The target is thioredoxin from Ligilactobacillus, a small protein that reduces disulfides through a pair of cysteines. The site covers that pair, the tryptophan and prolines around it, and the neighbouring charged surface.

Target sequence: MVKRLTDDNFKKETSNGFSLVAFIAPWCPPCKRQAPVIDELDSEVGKLITVGRLDTDENPETSKEFSIMTIPTMMLLKDGKKVKQLTGFHNKEELIGMVGKYMTSKKHLFRKEFSND

Starting antibody Fv: VH: EVQLVESGGGLVQPGGSLRLSCAASGFTFSDDFMNWVRQAPGKGLEWVGEIELKVFGGTTHYAESVKGRFTISRDDSKNSLYLQMNSLKTEDTAVYYCARYNNEQDPSGKWTNGFDPWGQGTTVTVSS VL: DIVMTQTPLSLSVTPGQPASISCKSSQSLVNIFGQTHLNWVLQKPGQSPQRLIYEASNRASGVPDRFSGSGSGTDFTLKISRVEAEDVGVYYCMQLLRPRTFGQGTKLEIK

Here is the predicted structure of the unmutated complex.
């Protein structure tokens, strides 16, 4: 189930591993179209990563921290840090592709680079 | 025509339970956040709570005065919103309205907000 | 909870004269995108509430242009340029952040 993220729990829920967070609001009609895609993504990858959503009207502190300028915005985080974001509507294939690309390729390259330091 | 029709109001004793229904027509019910608002006799409007879209997790929100006693649910296949009221108190006596959170584009392309439409209301009386 | 304070709580207006209703919120109603989450709602005698103004200043569909809303942040005003008999009722300001809250209402009557 897609995690409900808030200003109070965001750091705790996203601090380890990969997280995909959808920034949304009730007044945002394209967010409605995005929501079932996020649910499908969670059903496919939710055991590997945290999939969450955050209401920007209720959670302005997190929204300001990540400089959210438009919604819907999908953000991929690694260990609580932004890796990539996509604005506007994106289909399941685009989101799965992004997650897979960063988990498989960037994780191995990223570890190797930092482990040499 | 967009309509909301509440039902299930009545007389109930303190400590009792009652279930209200709101039947929706003329719009895609599953696309909209739904709300309950009440009005005690001779008093102003008080927001009771809201249920989000099922695709957003179906999360419910409540006014502090009703938390733990009232439960909002929806059945999108029946275009219906529900309010389960338990442990009723005399101060719960009110007309109960359902309302749709409306976010359509206006003629200028700007997104609207707020409650539209409202139902006609159903009366709950909590009295010995 | 955001407290919404309306003044006056009651108005008695001669037909054809203007009316003005103030609403103050205990916190800013402007979100991070600059949207103002303030509505005005009218409840005519014996009727359900109806949306009058959204986002502080925009008239809902079918609302006469004699109604206007203004303000931002925490201070808001509803004006009726020329009151008509059909404008009788109770006017509420309402904020749309959670939990959603209403002002006390302003009863408008014709004298």
């Amino acid at each position: 189930m897609v995690k409900r993220l808030t200003d109070d729990n965001f750091k705790k829920e996203t601090s380890n591993g990969f997280s995909l967070v959808a920034f949304i609001a009730p007044w945002c009609p394209p967010c409605k179209r995005q929501a079932p895609v996020i649910d499908e993504l969670d059903s496919e990858v939710g055991k590997l990563i945290t999939v969450g959503r955050l209401d920007t009207d209720e959670n302005p502190e997190t929204s300001k921290e990540f400089s959210i300028m438009t919604i819907p915005t999908m953000m991929l985080l690694k260990d609580g840090k932004k890796v990539k974001q996509l604005t506007g509507f994106h289909n399941k294939e685009e989101l799965i592709g992004m997650v897979g690309k960063y988990m498989t390729s960037k994780k191995h390259l990223f570890r190797k680079e930092f482990s040499n330091d | 025509e967009v309509q909301l029709v509440e039902s299930g109001g009545g007389l109930v004793q303190p400590g009792g339970s009652l279930r209200l229904s709101c039947a929706a027509s003329g719009f895609t019910f599953s696309d909209d956040f739904m709300n309950w608002v009440r009005q005690a006799p001779g008093k102003g409007l008080e927001w009771v709570g809201e249920i989000e879209l099922k695709v957003f997790g179906g999360t419910t929100h409540y006014a502090e005065s009703v938390k733990g006693r009232f439960t909002i649910s929806r059945d999108d296949s029946k275009n219906s919103l529900y309010l389960q009221m338990n442990s009723l108190k005399t101060e719960d006596t009110a007309v109960y309205y359902c309302a749709r959170y409306n976010n359509e584009q206006d003629p200028s392309g700007k997104w609207t907000n707020g409650f539209d439409p409202w139902g006609q209301g159903t009366t709950v009386t909590v009295s010995s | 909870d955001i407290v919404m304070t309306q003044t006056p709580l009651s108005l008695s207006v001669t037909p054809g004269q203007p009316a003005s209703i103030s609403c103050k919120s205990s916190q800013s109603l402007v979100n991070i995108f600059g949207q103002t989450h303030l509505n005005w709602v009218l409840q005519k005698p014996g009727q359900s509430p109806q949306r009058l103004i959204y986002e502080a200043s925009n008239r809902a569909s079918g609302v006469p242009d004699r109604f206007s809303g203004s303000g931002s942040g925490t201070d808001f005003t509803l004006k009726i340029s020329r009151v008509e008999a059909e404008d009788v009722g109770v006017y509420y300001c309402m904020q749309l952040l959670r939990p959603r809250t209403f002002g006390q209402g302003t009863k408008l009557e014709i004298k």

All structures and binding effects here come from computation, not from measurement. Binder residues are labelled heavy or light, and unlabelled residues belong to the target. Numbering runs sequentially along each chain rather than following an antibody scheme. Each round is compared with the baseline, meaning the best design so far.

## Round 1: light H37W and R98T

Light His37 rests against target Trp27 and hydrogen-bonds to Asp57, while light Arg98 forms salt bridges with Asp55 and Glu58. After H37W and R98T, predicted affinity is far lower, so the start remains the baseline. The variant cannot be placed reliably on the target. Removing two partners of the acidic patch is a plausible cause, but their effects can't be separated.

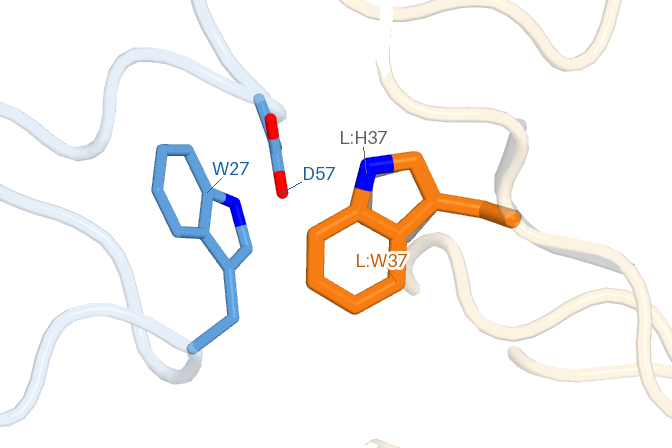
Light H37W, laid onto the starting pose near target Trp27 and Asp57, with the old side chain gray, the new one orange and target residues blue. Only one of the repeated predictions is pictured each time, with dashes for its possible hydrogen bonds; some don't hold up in repeat predictions, and the text doesn't count them.

## Round 2: light Q35R

Light Gln35, in CDR-L1, also lies against Trp27. The Q35R variant's modelled interaction is much weaker than the baseline's, and it is dropped. No dependable binding geometry emerges, so there are no contacts to explain why.

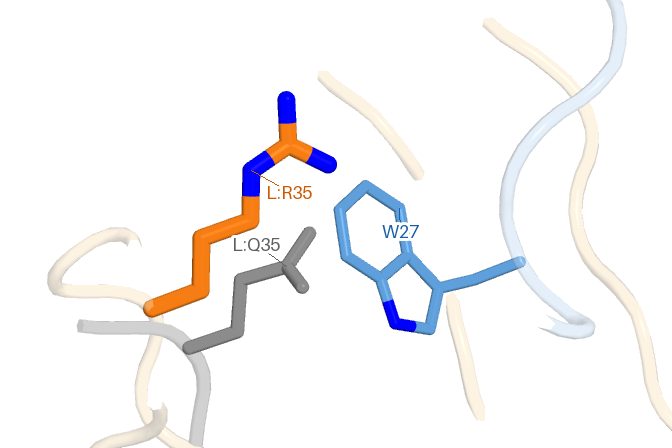
Light Q35R beside target Trp27.

## Round 3: heavy D31S and D32E

Both CDR-H1 aspartates engage target Lys32, heavy Asp31 through a backbone hydrogen bond and heavy Asp32 through a salt bridge. The sequence containing D31S and D32E is predicted to bind more tightly and becomes the baseline.

Both interactions survive, and heavy Trp111 gains contact with Trp27, Cys28 and Pro30, although some packing on Arg53 and Glu58 goes. A backbone bond doesn't require aspartate, and glutamate's longer reach may let the loops settle differently. Neither mutation can be credited alone.

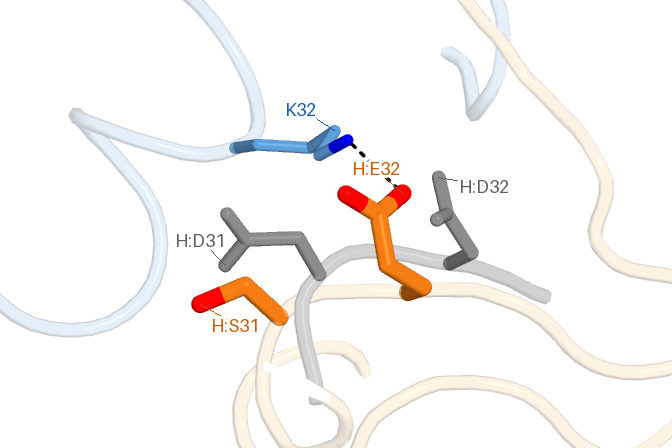
Heavy D31S and D32E with target Lys32.

## Round 4: heavy Y101V and T112D

In CDR-H3, heavy Tyr101 packs against Trp27, which heavy Thr112 only grazes. Under Y101V and T112D, computed binding is far worse, and neither is kept. Neither new residue holds a contact, and heavy Asn103 loses its hydrogen bonds to Pro26 and Lys32. Valine is probably too short to replace the ring, though the added charge may also matter.

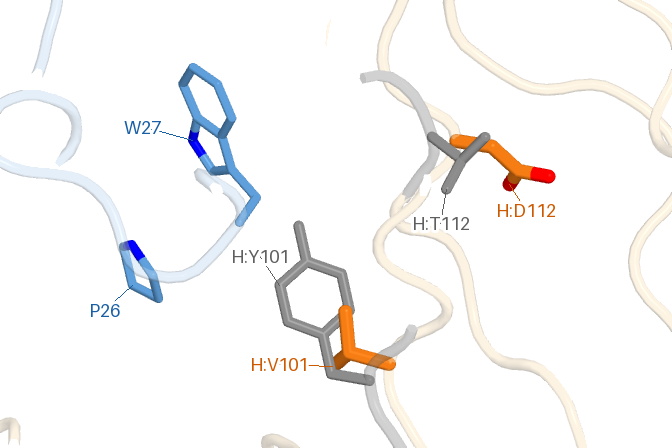
Heavy Y101V and T112D near target Pro26 and Trp27.

## Round 5: heavy V55S

Heavy Val55, in CDR-H2, touches the helix residues Ala35, Pro36 and Asp39 and makes a backbone hydrogen bond to Arg53. The computed verdict on V55S is stabilizing for binding, so it joins the baseline.

Serine keeps all but the Asp39 contact. Heavy Phe56 now reaches Pro26, and heavy Glu52 no longer sits close to the like-charged Asp55. A smaller, polar side chain may let this loop seat with less repulsion.

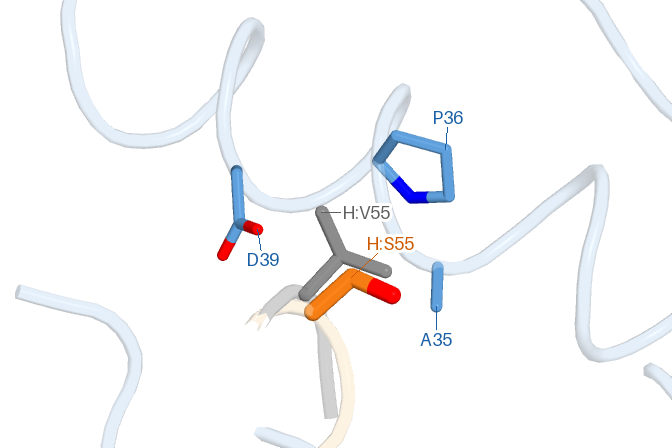
Heavy V55S with target Ala35, Pro36 and Asp39.

## Round 6: light Q35R again

Light Gln35 still leans on Trp27 in the updated baseline. If Q35R is introduced here, binding is expected to stay about the same, so glutamine stays. Arginine preserves the Trp27 contact, while light His37 and heavy Ser31 each lose a hydrogen bond. The contrast with round 2 suggests that this mutation's cost depends on the rest of the binder.

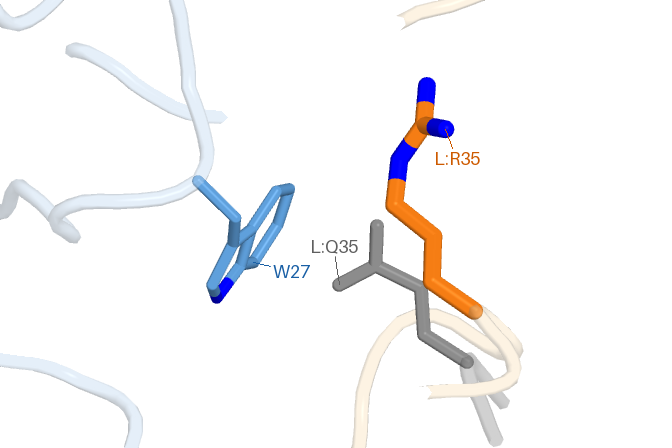
Light Q35R next to target Trp27.

## Round 7: heavy F33M and E52Y

Heavy Phe33 sits against Pro26 and Lys32, and heavy Glu52 now forms a salt bridge with Arg4. After F33M and E52Y, predicted affinity is much lower, and the baseline stands.

Methionine keeps only Pro26. Tyrosine adds packing and hydrogen-bonds to Asp55 and Glu58, but Arg4 loses the salt bridge and its hydrogen bonds to heavy Phe56 and heavy Thr59. The new contacts apparently cannot make up for those lost.

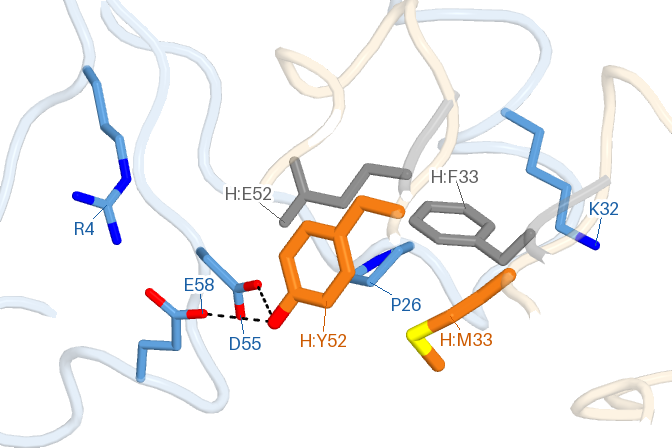
Heavy E52Y and F33M among target Arg4, Pro26, Lys32, Asp55 and Glu58.

## Round 8: heavy F33Y and T112V

Heavy Phe33 contacts Pro26 and Lys32, while heavy Thr112 brushes Trp27. With F33Y and T112V, the modelled interaction roughly keeps the baseline's strength, and the pair is not adopted. Tyrosine holds Pro26, valine makes no lasting contact, and heavy Glu52 switches from Arg4 to Arg53. Retaining the aromatic ring probably makes the change tolerable.

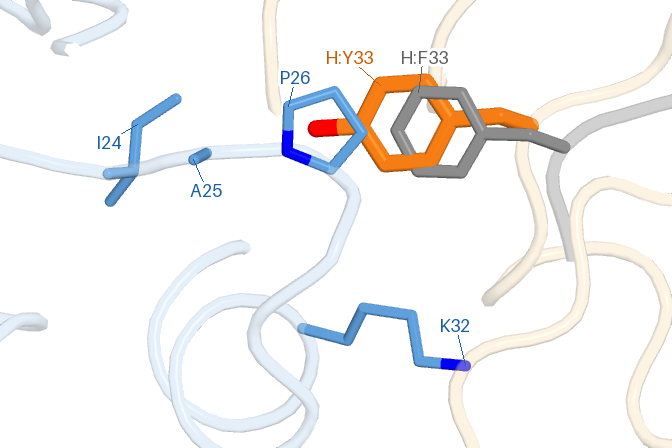
Heavy F33Y near target Ile24, Ala25, Pro26 and Lys32.

## Round 9: heavy N103M

Heavy Asn103, in CDR-H3, hydrogen-bonds to Lys32 and the Pro26 backbone while nestling against Trp27, Pro29 and Lys32. The sequence containing N103M is predicted to bind far more loosely and is discarded. Methionine touches more residues, Pro26 through Pro29 plus Lys32, but makes neither hydrogen bond. Extra nonpolar contact seems a poor trade for satisfying those polar groups.

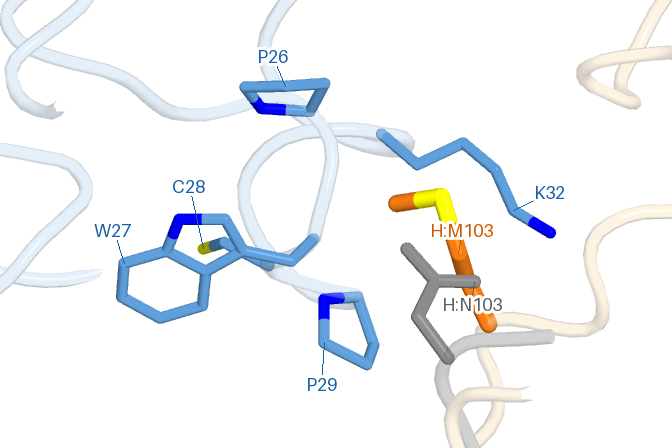
Heavy N103M with target Pro26 through Pro29 and Lys32.

## Round 10: heavy Y101M

Heavy Tyr101, which lies against Trp27, now changes alone. Under Y101M, predicted binding is worse, so tyrosine stays. Methionine finds no stable contact, although heavy Asn113 picks up Trp27. Together with round 4, this suggests that the tryptophan favors a broad aromatic partner here over an aliphatic one.

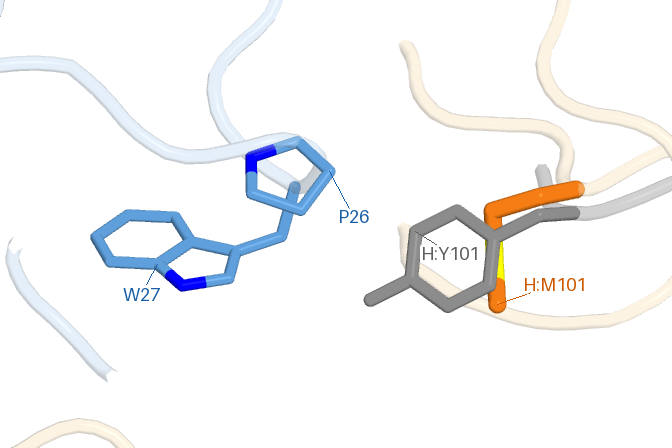
Heavy Y101M near target Pro26 and Trp27.

## Round 11: light I32Y and H37M

Light Ile32 touches Pro60 and Lys64 on a helix, and light His37 links Trp27 and Asp57. Together, I32Y and H37M are computed to destabilize binding, and both are dropped.

Tyrosine adds packing and hydrogen bonds to the backbones of Ser63 and Ile68. Methionine, however, hardly reaches Trp27 and loses the Asp57 bond. That loss may outweigh the gains, but neither mutation is tested alone.

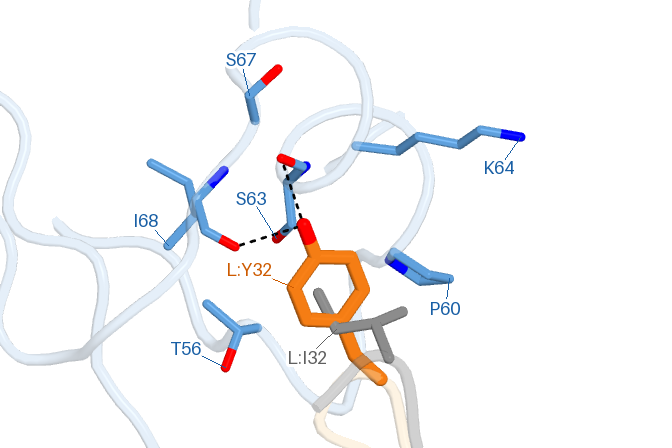
Light I32Y with target Thr56, Pro60, Ser63, Lys64, Ser67 and Ile68.

## Round 12: heavy F33M

This isolates one mutation from round 7, replacing the ring that meets Pro26 and Lys32. If F33M is introduced alone, binding is predicted to weaken sharply, so phenylalanine stays. Methionine retains Pro26, but the salt bridge and both hydrogen bonds to Arg4 vanish even with heavy Glu52 present. The rigid ring may help position CDR-H2.

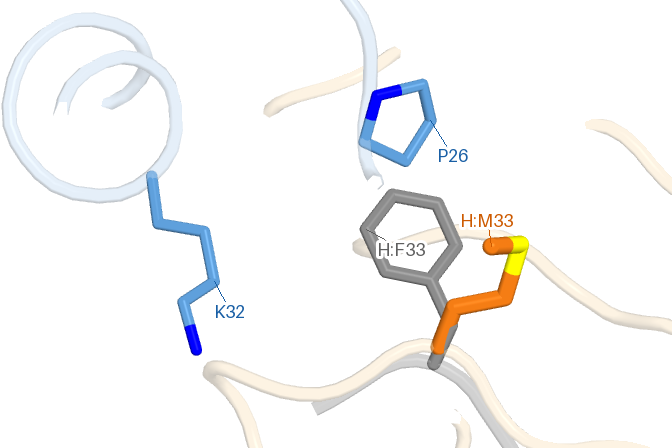
Heavy F33M beside target Pro26 and Lys32.

## Round 13: heavy F33I and N103R

Heavy Phe33 packs against Pro26 and Lys32, and heavy Asn103 hydrogen-bonds to both. After F33I and N103R, computed affinity is far lower, leaving the baseline unchanged. No trustworthy complex is predicted. Earlier rounds make both the lost ring and the lost amide suspects, and arginine might also repel Lys32.

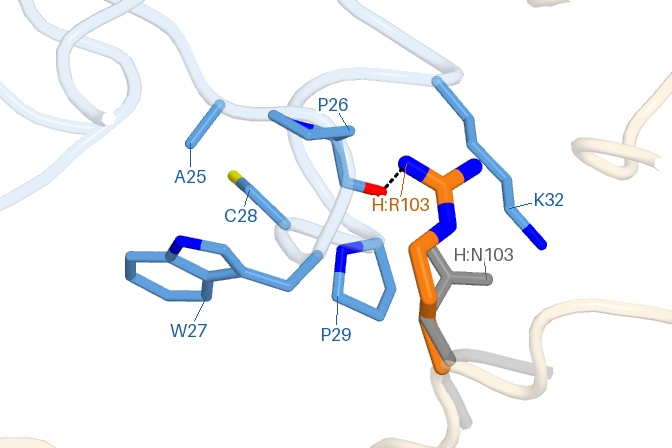
Heavy N103R near target Ala25 through Pro29 and Lys32.

## Round 14: heavy T59N

Heavy Thr59, in CDR-H2, hydrogen-bonds to Arg4. The T59N variant's predicted interaction is about as strong as the baseline's, and threonine stays. Asparagine touches Arg4 without the hydrogen bond, suggesting that this bond alone contributes little.

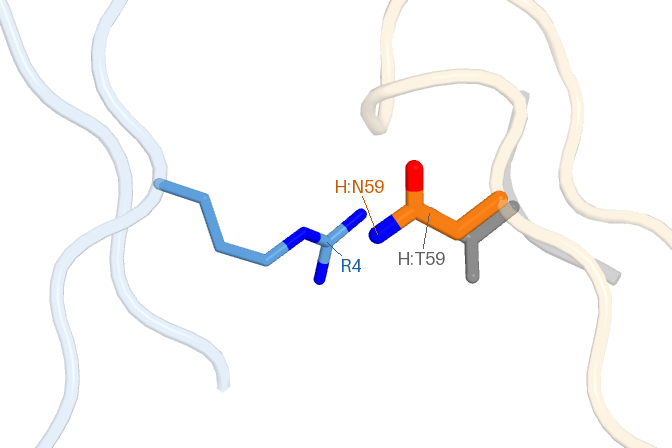
Heavy T59N beside target Arg4.

## Round 15: heavy E52N

Heavy Glu52 supplies the negative charge that pairs with Arg4. The sequence containing E52N is expected to bind much more loosely and is set aside. The shorter, neutral asparagine only skims Pro26, and heavy Phe56 and heavy Thr59 also lose their bonds to Arg4. The salt bridge likely anchors that network.

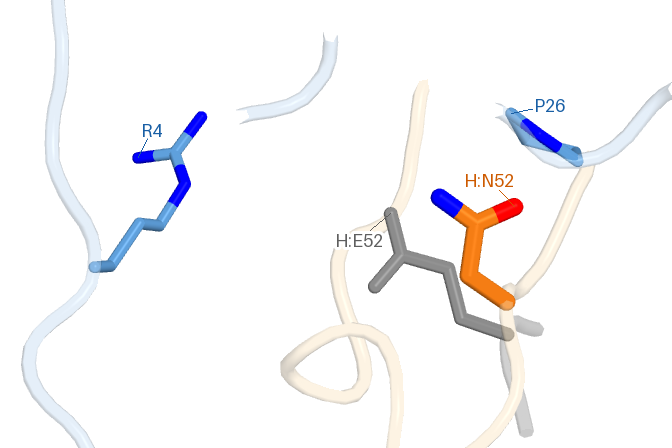
Heavy E52N near target Arg4 and Pro26.

## Round 16: light L97F

Light Leu97, in CDR-L3, touches Asp57 in the starting design but has no consistent contact in the current baseline. Under L97F, modelled binding is better, and the mutation is carried forward. Phenylalanine packs against Asp57 with no other contact changes, so the larger ring probably fills space that leucine leaves open.

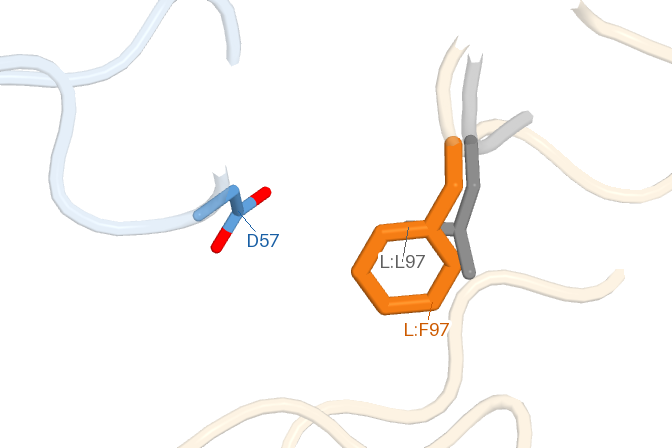
Light L97F beside target Asp57.

## Round 17: light I32V

Light Ile32 still rests on Pro60 and Lys64. The predicted verdict on I32V is roughly neutral for binding, so isoleucine stays. Valine keeps both contacts, suggesting that the extra carbon is dispensable.

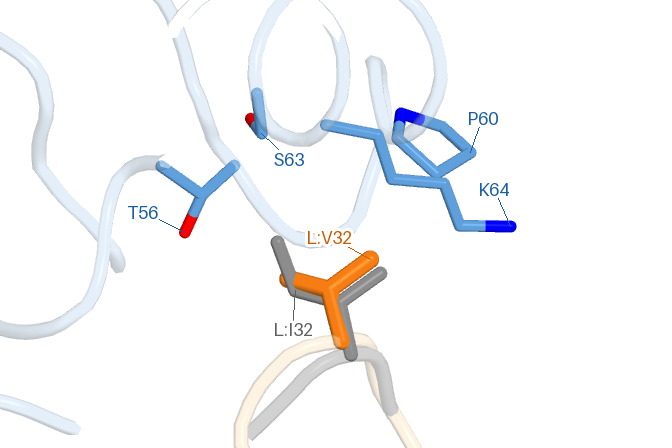
Light I32V with target Thr56, Pro60, Ser63 and Lys64.

## What this target wants

The best design comes from round 16 and carries heavy D31S, D32E and V55S with light L97F. It is predicted to bind far better than the start, through a confidently modelled interface.

Final sequence: VH: EVQLVESGGGLVQPGGSLRLSCAASGFTFSSEFMNWVRQAPGKGLEWVGEIELKSFGGTTHYAESVKGRFTISRDDSKNSLYLQMNSLKTEDTAVYYCARYNNEQDPSGKWTNGFDPWGQGTTVTVSS VL: DIVMTQTPLSLSVTPGQPASISCKSSQSLVNIFGQTHLNWVLQKPGQSPQRLIYEASNRASGVPDRFSGSGSGTDFTLKISRVEAEDVGVYYCMQLFRPRTFGQGTKLEIK

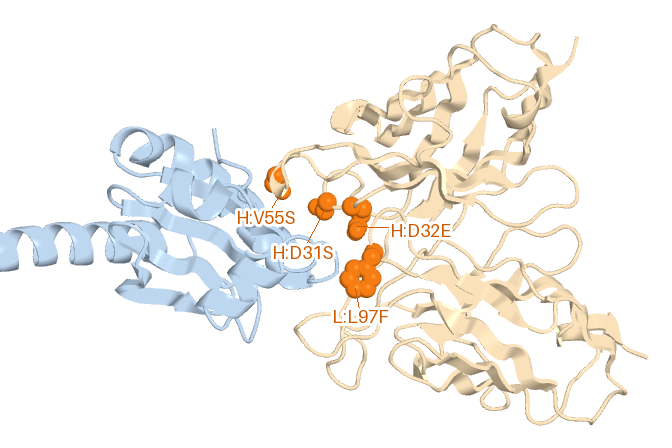
The whole final complex, with the target pale blue, the binder pale orange and side chains that differ from the start as orange spheres.

The predictions favor aromatic side chains around target Pro26 and Trp27, particularly at heavy positions 33 and 101, and phenylalanine at light 97 against Asp57. Heavy Phe56, heavy Trp111 and light Phe33 also pack extensively, though no round tests them.

They also favor specific polar partners: heavy Asn103 for the Pro26 backbone and Lys32, heavy Glu52 for Arg4, and heavy Ser31 with heavy Glu32 for Lys32. Light His37 and light Arg98 appear to suit the acidic patch, although that evidence comes from paired mutations. Serine is preferred over valine at heavy 55, while heavy 59 and light 32 tolerate conservative changes.

The predictions argue against replacing the central rings with aliphatic side chains, neutralizing heavy Glu52, or trading the hydrogen bonds of heavy Asn103 for bulk. Arginine at light 35 is neutral at best. Added contacts bring no predicted benefit here when they come at the cost of the polar anchors.